Substitutions in a minibinder against a DUF1902 protein

Target, a DUF1902 domain-containing protein from Gammaproteobacteria: MKKTFNLDHPKIKVPRVVDSVKHEIRKFLKKERKKPLPSDTKYWGFDCRCGQSEEAAAVVELPLLMETIDDLVANNVMTIYVEITAKAVKVEDSPR

Starting minibinder, 70 residues: GNHSQLLKKAREVRAYFKQLKAEMLVIGDFDEAQKMFNEFIKSIGGEDDEEVKELKKEFKEYIEKMKKKQ

Computed backbone of the complex, before any changes:
């Protein structure tokens, strides 16, 4: 997933738009997790980047992704870039 | 050696434990996470490893704790 979300919706309040963004992220992660594993792959891992734009996005650990979105919203950021890249984790390439 | 292989299995299970904890914090599908953890352990032949057995118990306890927080 490499997507810019616009929180400025003409008819939907920001908290509701944020809920839909989070729902889309959860749906993406569930779908990627279910994809068939390539040969010599043990499981899917995920690398995340998040920020107010693609250029400003920073690496974020997956468990902090939702909090990072909330922090951007609290700072009145109206556009959120989310990047989630599924990576094939092999036997000897365990995350650190 | 057999000792080296046992250390690799436990290391792999620890890494996957961390990954599934992260996914549970975002997705919240605890029953699926338990199934995935058990299936991973089977796929690497780790079911008889004593450290893996301990990690499996620890993961089950963690899931039970997280379910109660909901």
């Amino acid at each position: 997933m490499k997507k810019t979300f616009n929180l400025d919706h003409p008819k939907i309040k920001v908290p509701r738009v944020v809920d839909s963004v989070k729902h889309e992220i959860r749906k993406f992660l569930k779908k990627e997790r279910k994809k068939p594993l390539p040969s010599d792959t043990k499981y899917w891992g995920f690398d995340c980047r998040c920020g107010q734009s693609e250029e400003a996005a920073a690496v974020v650990e997956l468990p902090l992704l939702m909090e990072t979105i909330d922090d951007l919203v609290a700072n009145n950021v109206m556009t959120i870039y989310v990047e989630i890249t599924a990576k094939a984790v092999k036997v000897e390439d365990s995350p650190r | 050696g057999n000792h080296s292989q046992l250390l690799k299995k436990a290391r792999e299970v620890r890494a996957y434990f961390k990954q599934l904890k992260a996914e549970m914090l975002v997705i919240g599908d605890f029953d699926e996470a338990q199934k995935m953890f058990n299936e991973f352990i089977k796929s690497i032949g780790g079911e008889d490893d004593e450290e893996v057995k301990e990690l499996k118990k620890e993961f089950k306890e963690y899931i039970e704790k997280m379910k109660k927080k909901q």

The site combines helical target residues (R26, L29, K30, R33, L62, P63, M66), a strand carrying K42 and Y43, and V91 in a loop. Binder helix 1 runs across it, with helix 2 alongside. All structures and binding effects here come from computation, not measurement. Each mutant is built on and compared with the parent sequence, meaning the best design so far, and substitutions are always in the binder.

Mutant 1. E12Y/A15K/E23R alters helix 1, where E12 rests on target V91, A15 grazes target Y43 and E23 forms a salt bridge with target R33. The predicted verdict is destabilizing for binding. No reliable bound pose emerges. Arginine at 23 would face another positive charge, a plausible cost that cannot be separated from the other two substitutions.

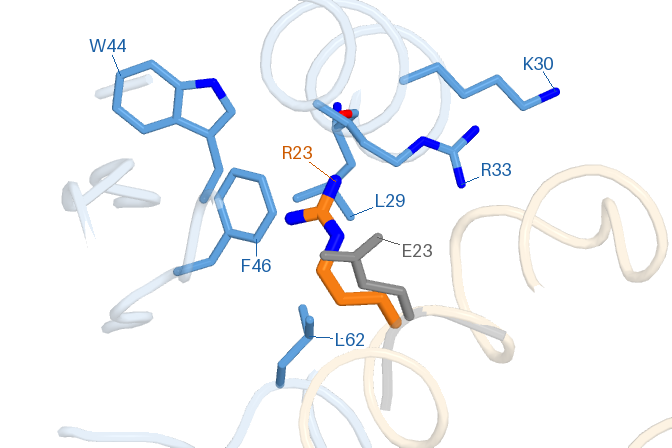
E23R laid onto the parent pose, with the old side chain gray, the new one orange and target residues, including L29, R33 and F46, blue. Each close-up shows one of several predicted models, with close polar atoms joined by dashes; a bond that most other predictions lack is treated as absent in the text.

Mutant 2. A15W/A22I/E32D replaces A15, at the edge of target Y43, A22, seated against target L62 and P63, and E32, which brushes target R33 from helix 2. The predicted outcome is a loss of affinity. The complex is too uncertain to read, though enlarging both alanines may crowd helix 1 off the surface.

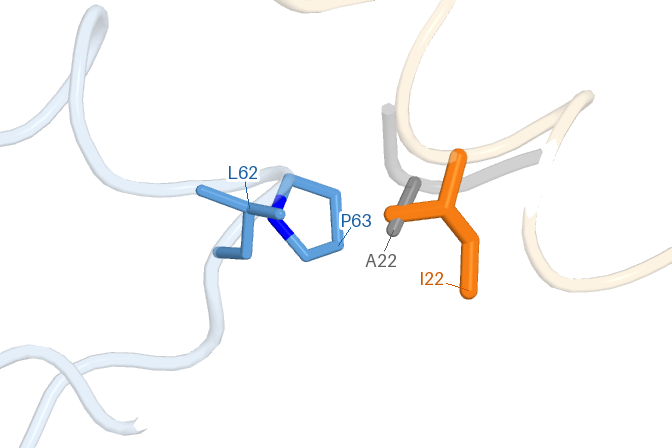
A22I beside target L62 and P63.

Mutant 3. E12R/D29E reverses the charge lying against target V91 and lengthens a loop residue that just reaches target R33. The computed effect on binding is detrimental. The new contacts are unresolved. Arginine at 12 might be poorly suited to the neighbourhood of target K42, which is also positive.

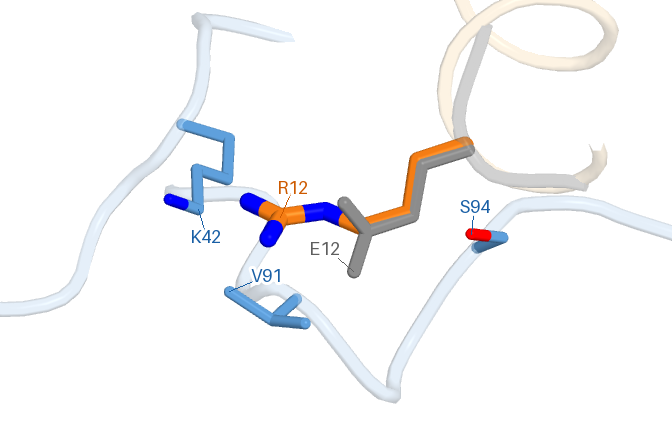
E12R overlaid on the parent pose, with target K42, V91 and S94.

Mutant 4. E23A removes the carboxylate that pairs with target R33. The modelled verdict is destabilizing, and the binder has no dependable placement. Because this substitution stands alone, the loss belongs to position 23. Alanine suits a helix well, so the missing salt bridge is a likelier cause than a disturbed fold.

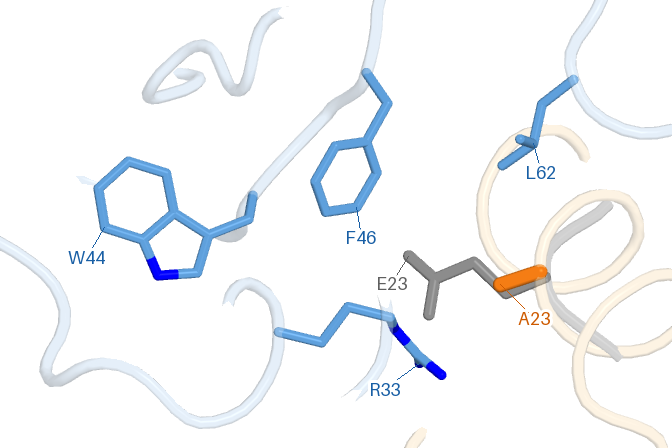
E23A with target R33, W44, F46 and L62.

Mutant 5. A22V/I27L enlarges the alanine facing target L62 and P63 and moves the branch point of the side chain lying on target L29 and K30. The prediction is a loss of affinity. With no trustworthy pose, contacts cannot say which substitution is responsible, although both keep the hydrophobic character of their positions.

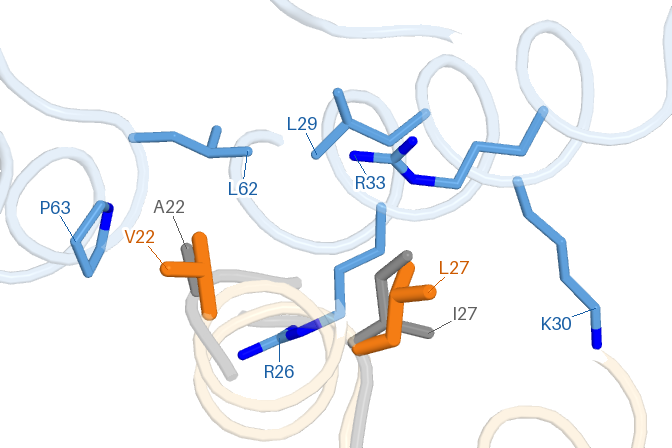
A22V and I27L among target R26, L29, K30, R33, L62 and P63.

Mutant 6. F40Y/I44W acts on helix 2, where F40 lies against target K42 and Y43, and I44 skims the same lysine. The expected effect on binding is detrimental. The binding geometry is uncertain. The added hydroxyl or the bulky indole may fit poorly beside the target strand.

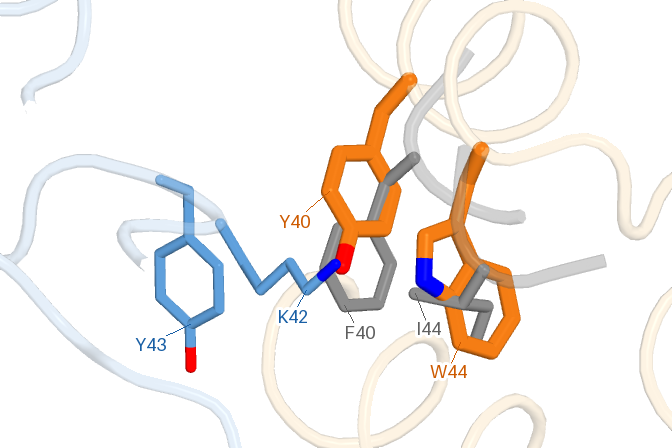
F40Y and I44W next to target K42 and Y43.

Mutant 7. V26L lengthens a residue that nestles among target L29, L62 and M66 and makes a backbone hydrogen bond with target R26. The predicted verdict is destabilizing, with no convincing complex. Leucine retains both the backbone groups and the hydrophobicity, which suggests that this patch prefers the shorter, beta-branched shape of valine.

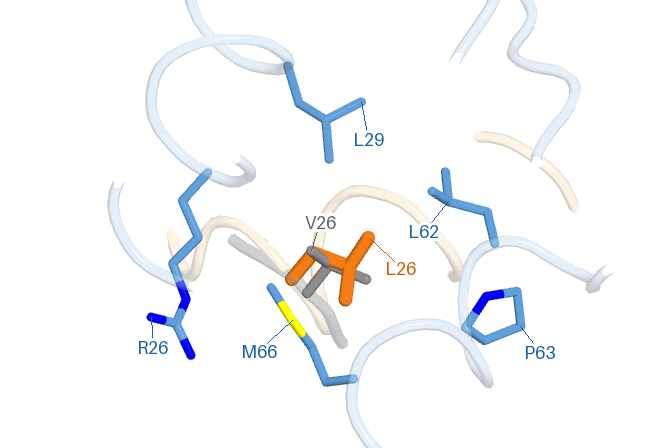
V26L with target R26, L29, L62, P63 and M66.

Mutant 8. A15Q/I44W enlarges two peripheral residues, in light contact with target Y43 and K42 respectively. The computed outcome is a loss of affinity. There are no dependable contacts to explain it. I44W is shared with mutant 6, making it suspect, but it has a companion both times.

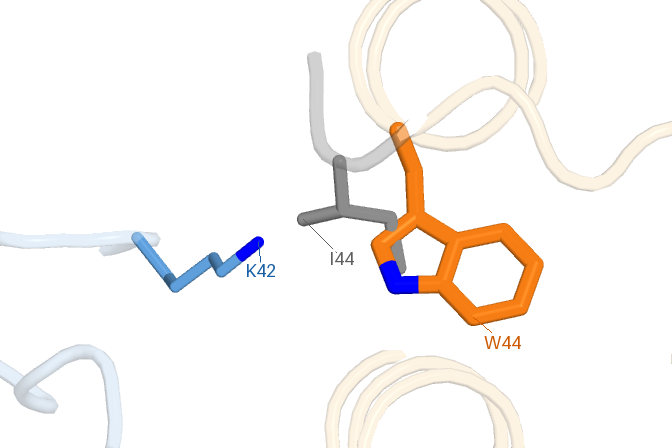
I44W beside target K42.

Mutant 9. A22S/D29P/I44L puts a hydroxyl on the residue facing target L62 and P63, and replaces two that only graze target R33 and K42. The modelled effect on binding is detrimental. The pose is unsettled. Serine may be too polar for its nonpolar neighbours, or proline may distort the loop after helix 1.

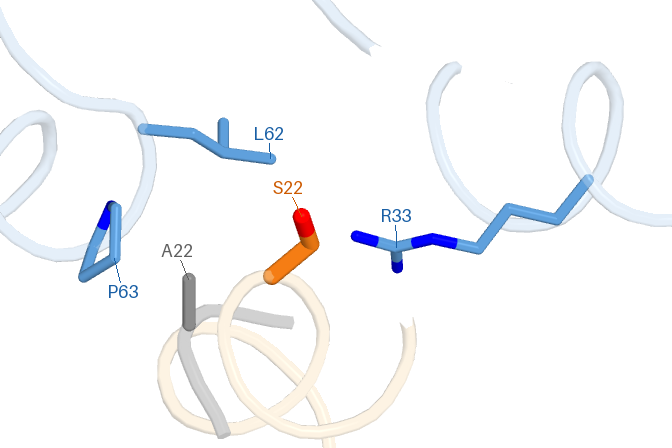
A22S with target R33, L62 and P63.

Mutant 10. A15T/Q19H/A22F changes successive turns of helix 1: A15 brushes target Y43, Q19 leans on that tyrosine, and A22 meets target L62 and P63. The predicted verdict is destabilizing. The new side chains cannot be placed reliably. A phenyl ring where a methyl already reaches the target is one possible source of strain.

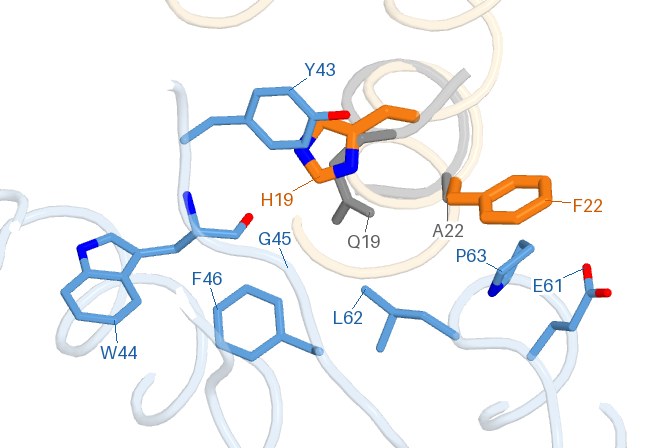
Q19H and A22F near target Y43, W44, F46, L62 and P63.

Mutant 11. E12M/Q19R/A22V replaces the residues resting on target V91, on target Y43, and on target L62 and P63, in that order. The predicted outcome is a loss of affinity, so the starting design remains the parent sequence. No credible pose is available. The recurrence of A22V fits a lack of room at 22 without proving it.

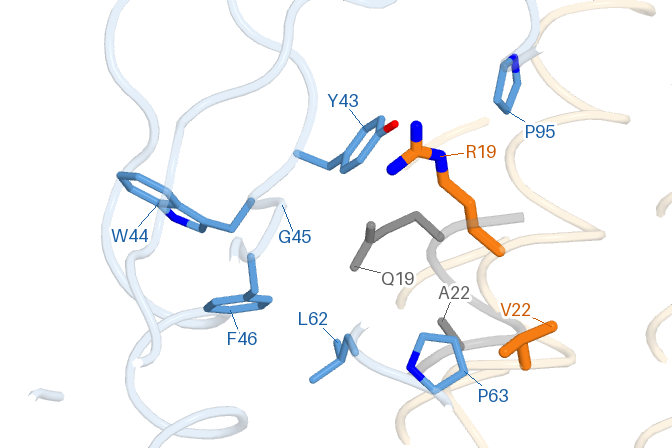
Q19R and A22V with target Y43, F46, L62, P63 and P95.

Mutant 12. I27L/K68A changes the isoleucine on target L29 and K30, along with a helix 3 lysine that has no persistent target contact. The computed effect on binding is strongly favorable, and this becomes the parent sequence. L27 keeps those partners and adds target R26 and R33, while A68 stays off the interface. Leucine probably fits better among the aliphatic stems of these basic residues, although a contribution from K68A is not excluded. In hindsight, A22V is the likelier liability in mutant 5.

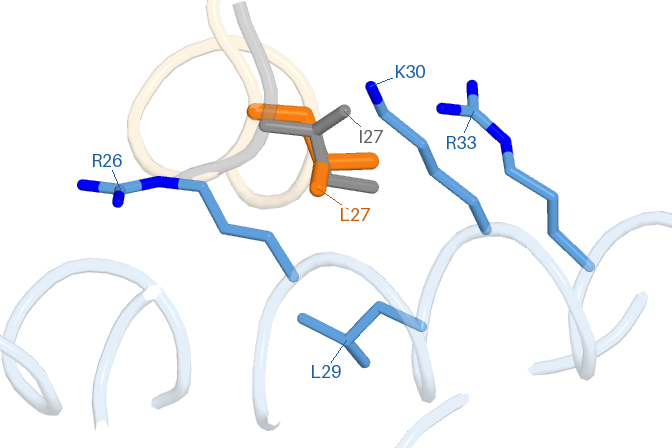
I27L with target R26, L29, K30 and R33.

Mutant 13. K8Y/E23M/M36Y replaces K8, which skims target V91 and E92, E23, which pairs with target R33 and now also lies on target F46, and M36, which rests on that same arginine. The modelled verdict is destabilizing. Y8 reaches target D93 and P95, M23 contacts target L29, R33, F46 and L62, and Y36 stays on the arginine. The position 23 salt bridge is gone, however, and binder L25 loses its packing against target P63. Together with E23A, this suggests that added nonpolar contact does not replace the charge pair.

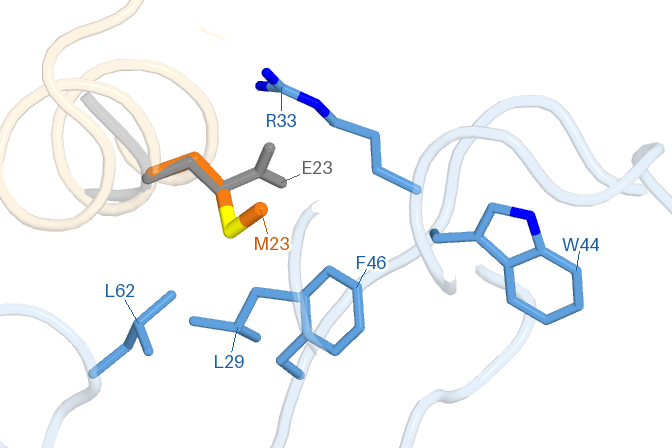
E23M among target L29, R33, W44, F46 and L62.

Mutant 14. E12Q/L25E/D29A alters E12, now in light contact with target K42, V91 and E92, L25, which sits on target P63, and D29, which in this parent sequence forms a salt bridge with target R33. The predicted outcome is a large loss of affinity. Q12 settles on target V91, but E25 hardly reaches the proline and A29 has no lasting partner. Losing the salt bridge and charging a hydrophobic contact are both likely costs, in unknown proportion.

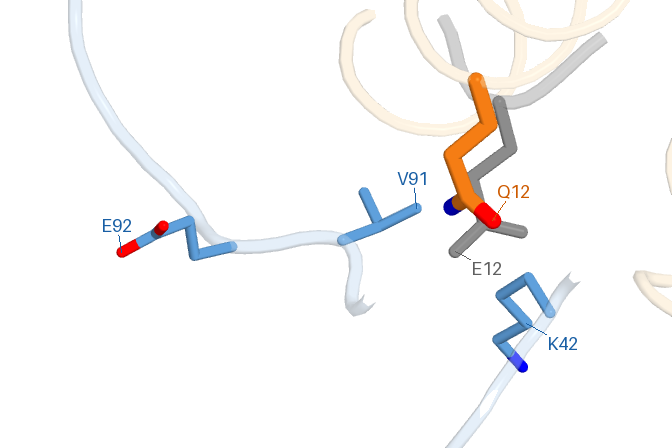
E12Q beside target K42, V91 and E92.

Mutant 15. S43K places a long, basic side chain on helix 2, where serine makes no consistent contact with the target. The expected effect on binding is favorable, and S43K joins the parent sequence. K43 lightly touches target L37, T41 and K42, while binder A22 gives up its contact with target L62. The gain belongs to this substitution and may reflect lysine's reach, though such faint contacts explain it only partly.

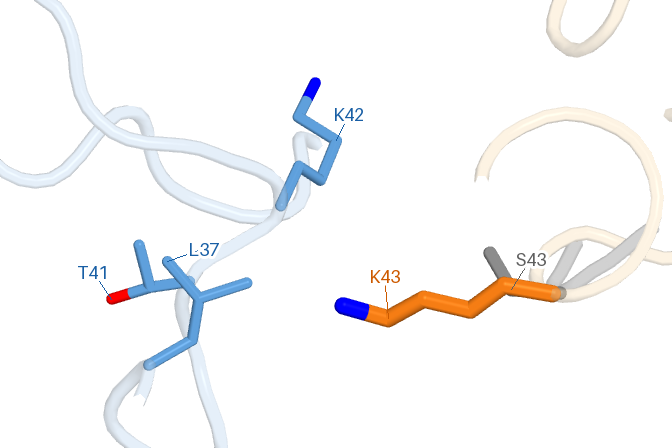
S43K with target L37, T41 and K42.

Mutant 16. L6A/L25V/G28K changes L25, by now only grazing target P63, and two residues with no steady partner on the target. The predicted verdict is stabilizing for binding, and all three carry forward. V25 sits against target P63, while A6 and K28 remain out of contact. Elsewhere, binder V26 regains its packing with target L29, and binder K43 hydrogen-bonds to the backbone of target K42. The interface may be seating more closely, but no single substitution can take the credit.

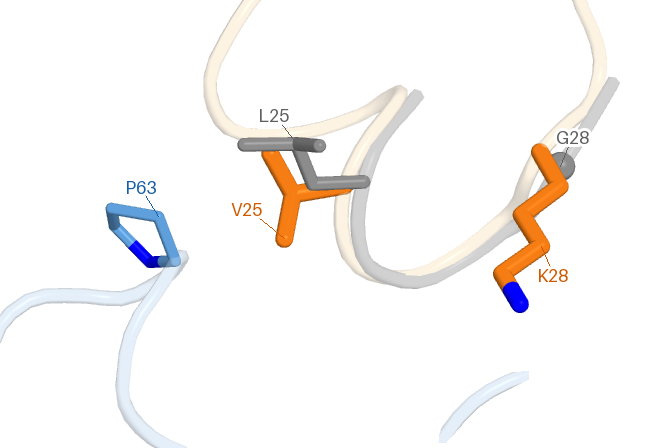
L25V and G28K with target P63.

Mutant 17. Y16M/A22V removes the aromatic ring lying against target Y43 and enlarges the alanine on target P63. The computed outcome is a large loss of affinity. The complex no longer has a well-defined arrangement. Lost aromatic packing, crowding at 22, or both could account for this.

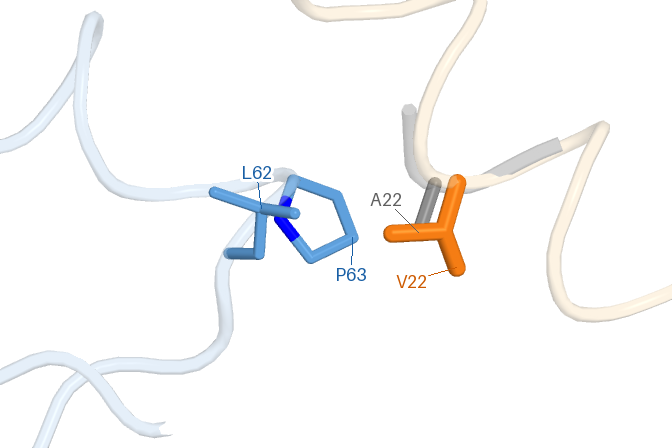
A22V next to target L62 and P63.

Mutant 18. L7E introduces a charge at a helix 1 position with no sustained target contact. The predicted effect on binding is about neutral, and the parent sequence is kept. E7 does not engage the target either, which probably explains why so different a side chain matters so little.

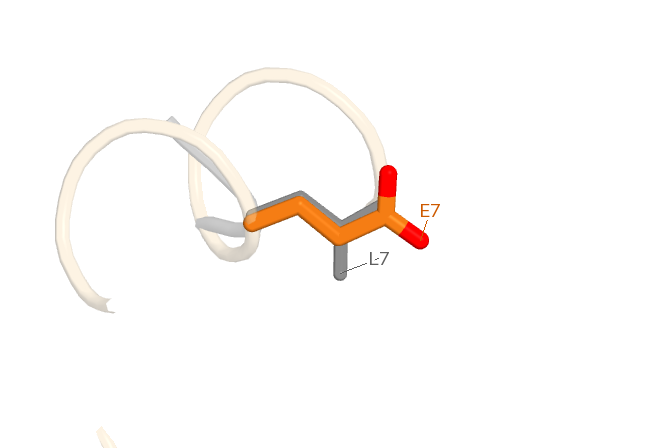
L7E, with no target residue near enough to draw.

The best design is mutant 16, which carries L6A/L25V/I27L/G28K/S43K/K68A relative to the start. It is predicted to bind far better than the starting design, and its interface is modelled with confidence.

Final sequence: GNHSQALKKAREVRAYFKQLKAEMVVLKDFDEAQKMFNEFIKKIGGEDDEEVKELKKEFKEYIEKMKAKQ

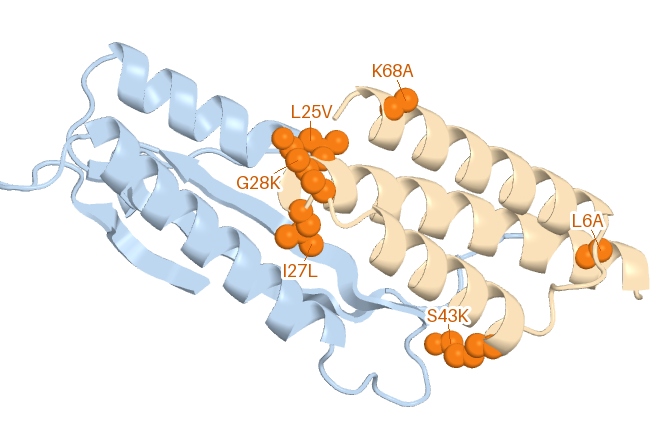
The whole final complex, with the target pale blue, the binder pale orange and side chains that differ from the start as orange spheres.

The predictions favor a binder that surrounds target R33 with both charge and nonpolar contact. Binder E23 and D29 supply salt bridges, while L27 and M36 lie against the arginine. The case for an acid is firmest at 23, where alanine alone lowers predicted affinity. At 29 it rests on contacts and combined substitutions.

At the end of helix 1, the predictions favor hydrophobic side chains of particular shapes: valine at 26 against target L29, L62 and M66, leucine at 27 among target R26, L29, K30 and R33, and alanine at 22 with valine at 25 on target P63. Along the target strand, the best model keeps binder Y16, Q19 and F40 around target Y43 and uses lysine at binder position 43 to reach the backbone of target K42. Binder E12 rests on target V91 at the rim.

The predictions argue against removing the acid at 23 or lengthening valine 26 to leucine. Less certainly, because these changes only appear in combination, they also disfavor replacing binder A22, Y16 or D29, placing an acid at 25, and adding bulk at 15 or 44.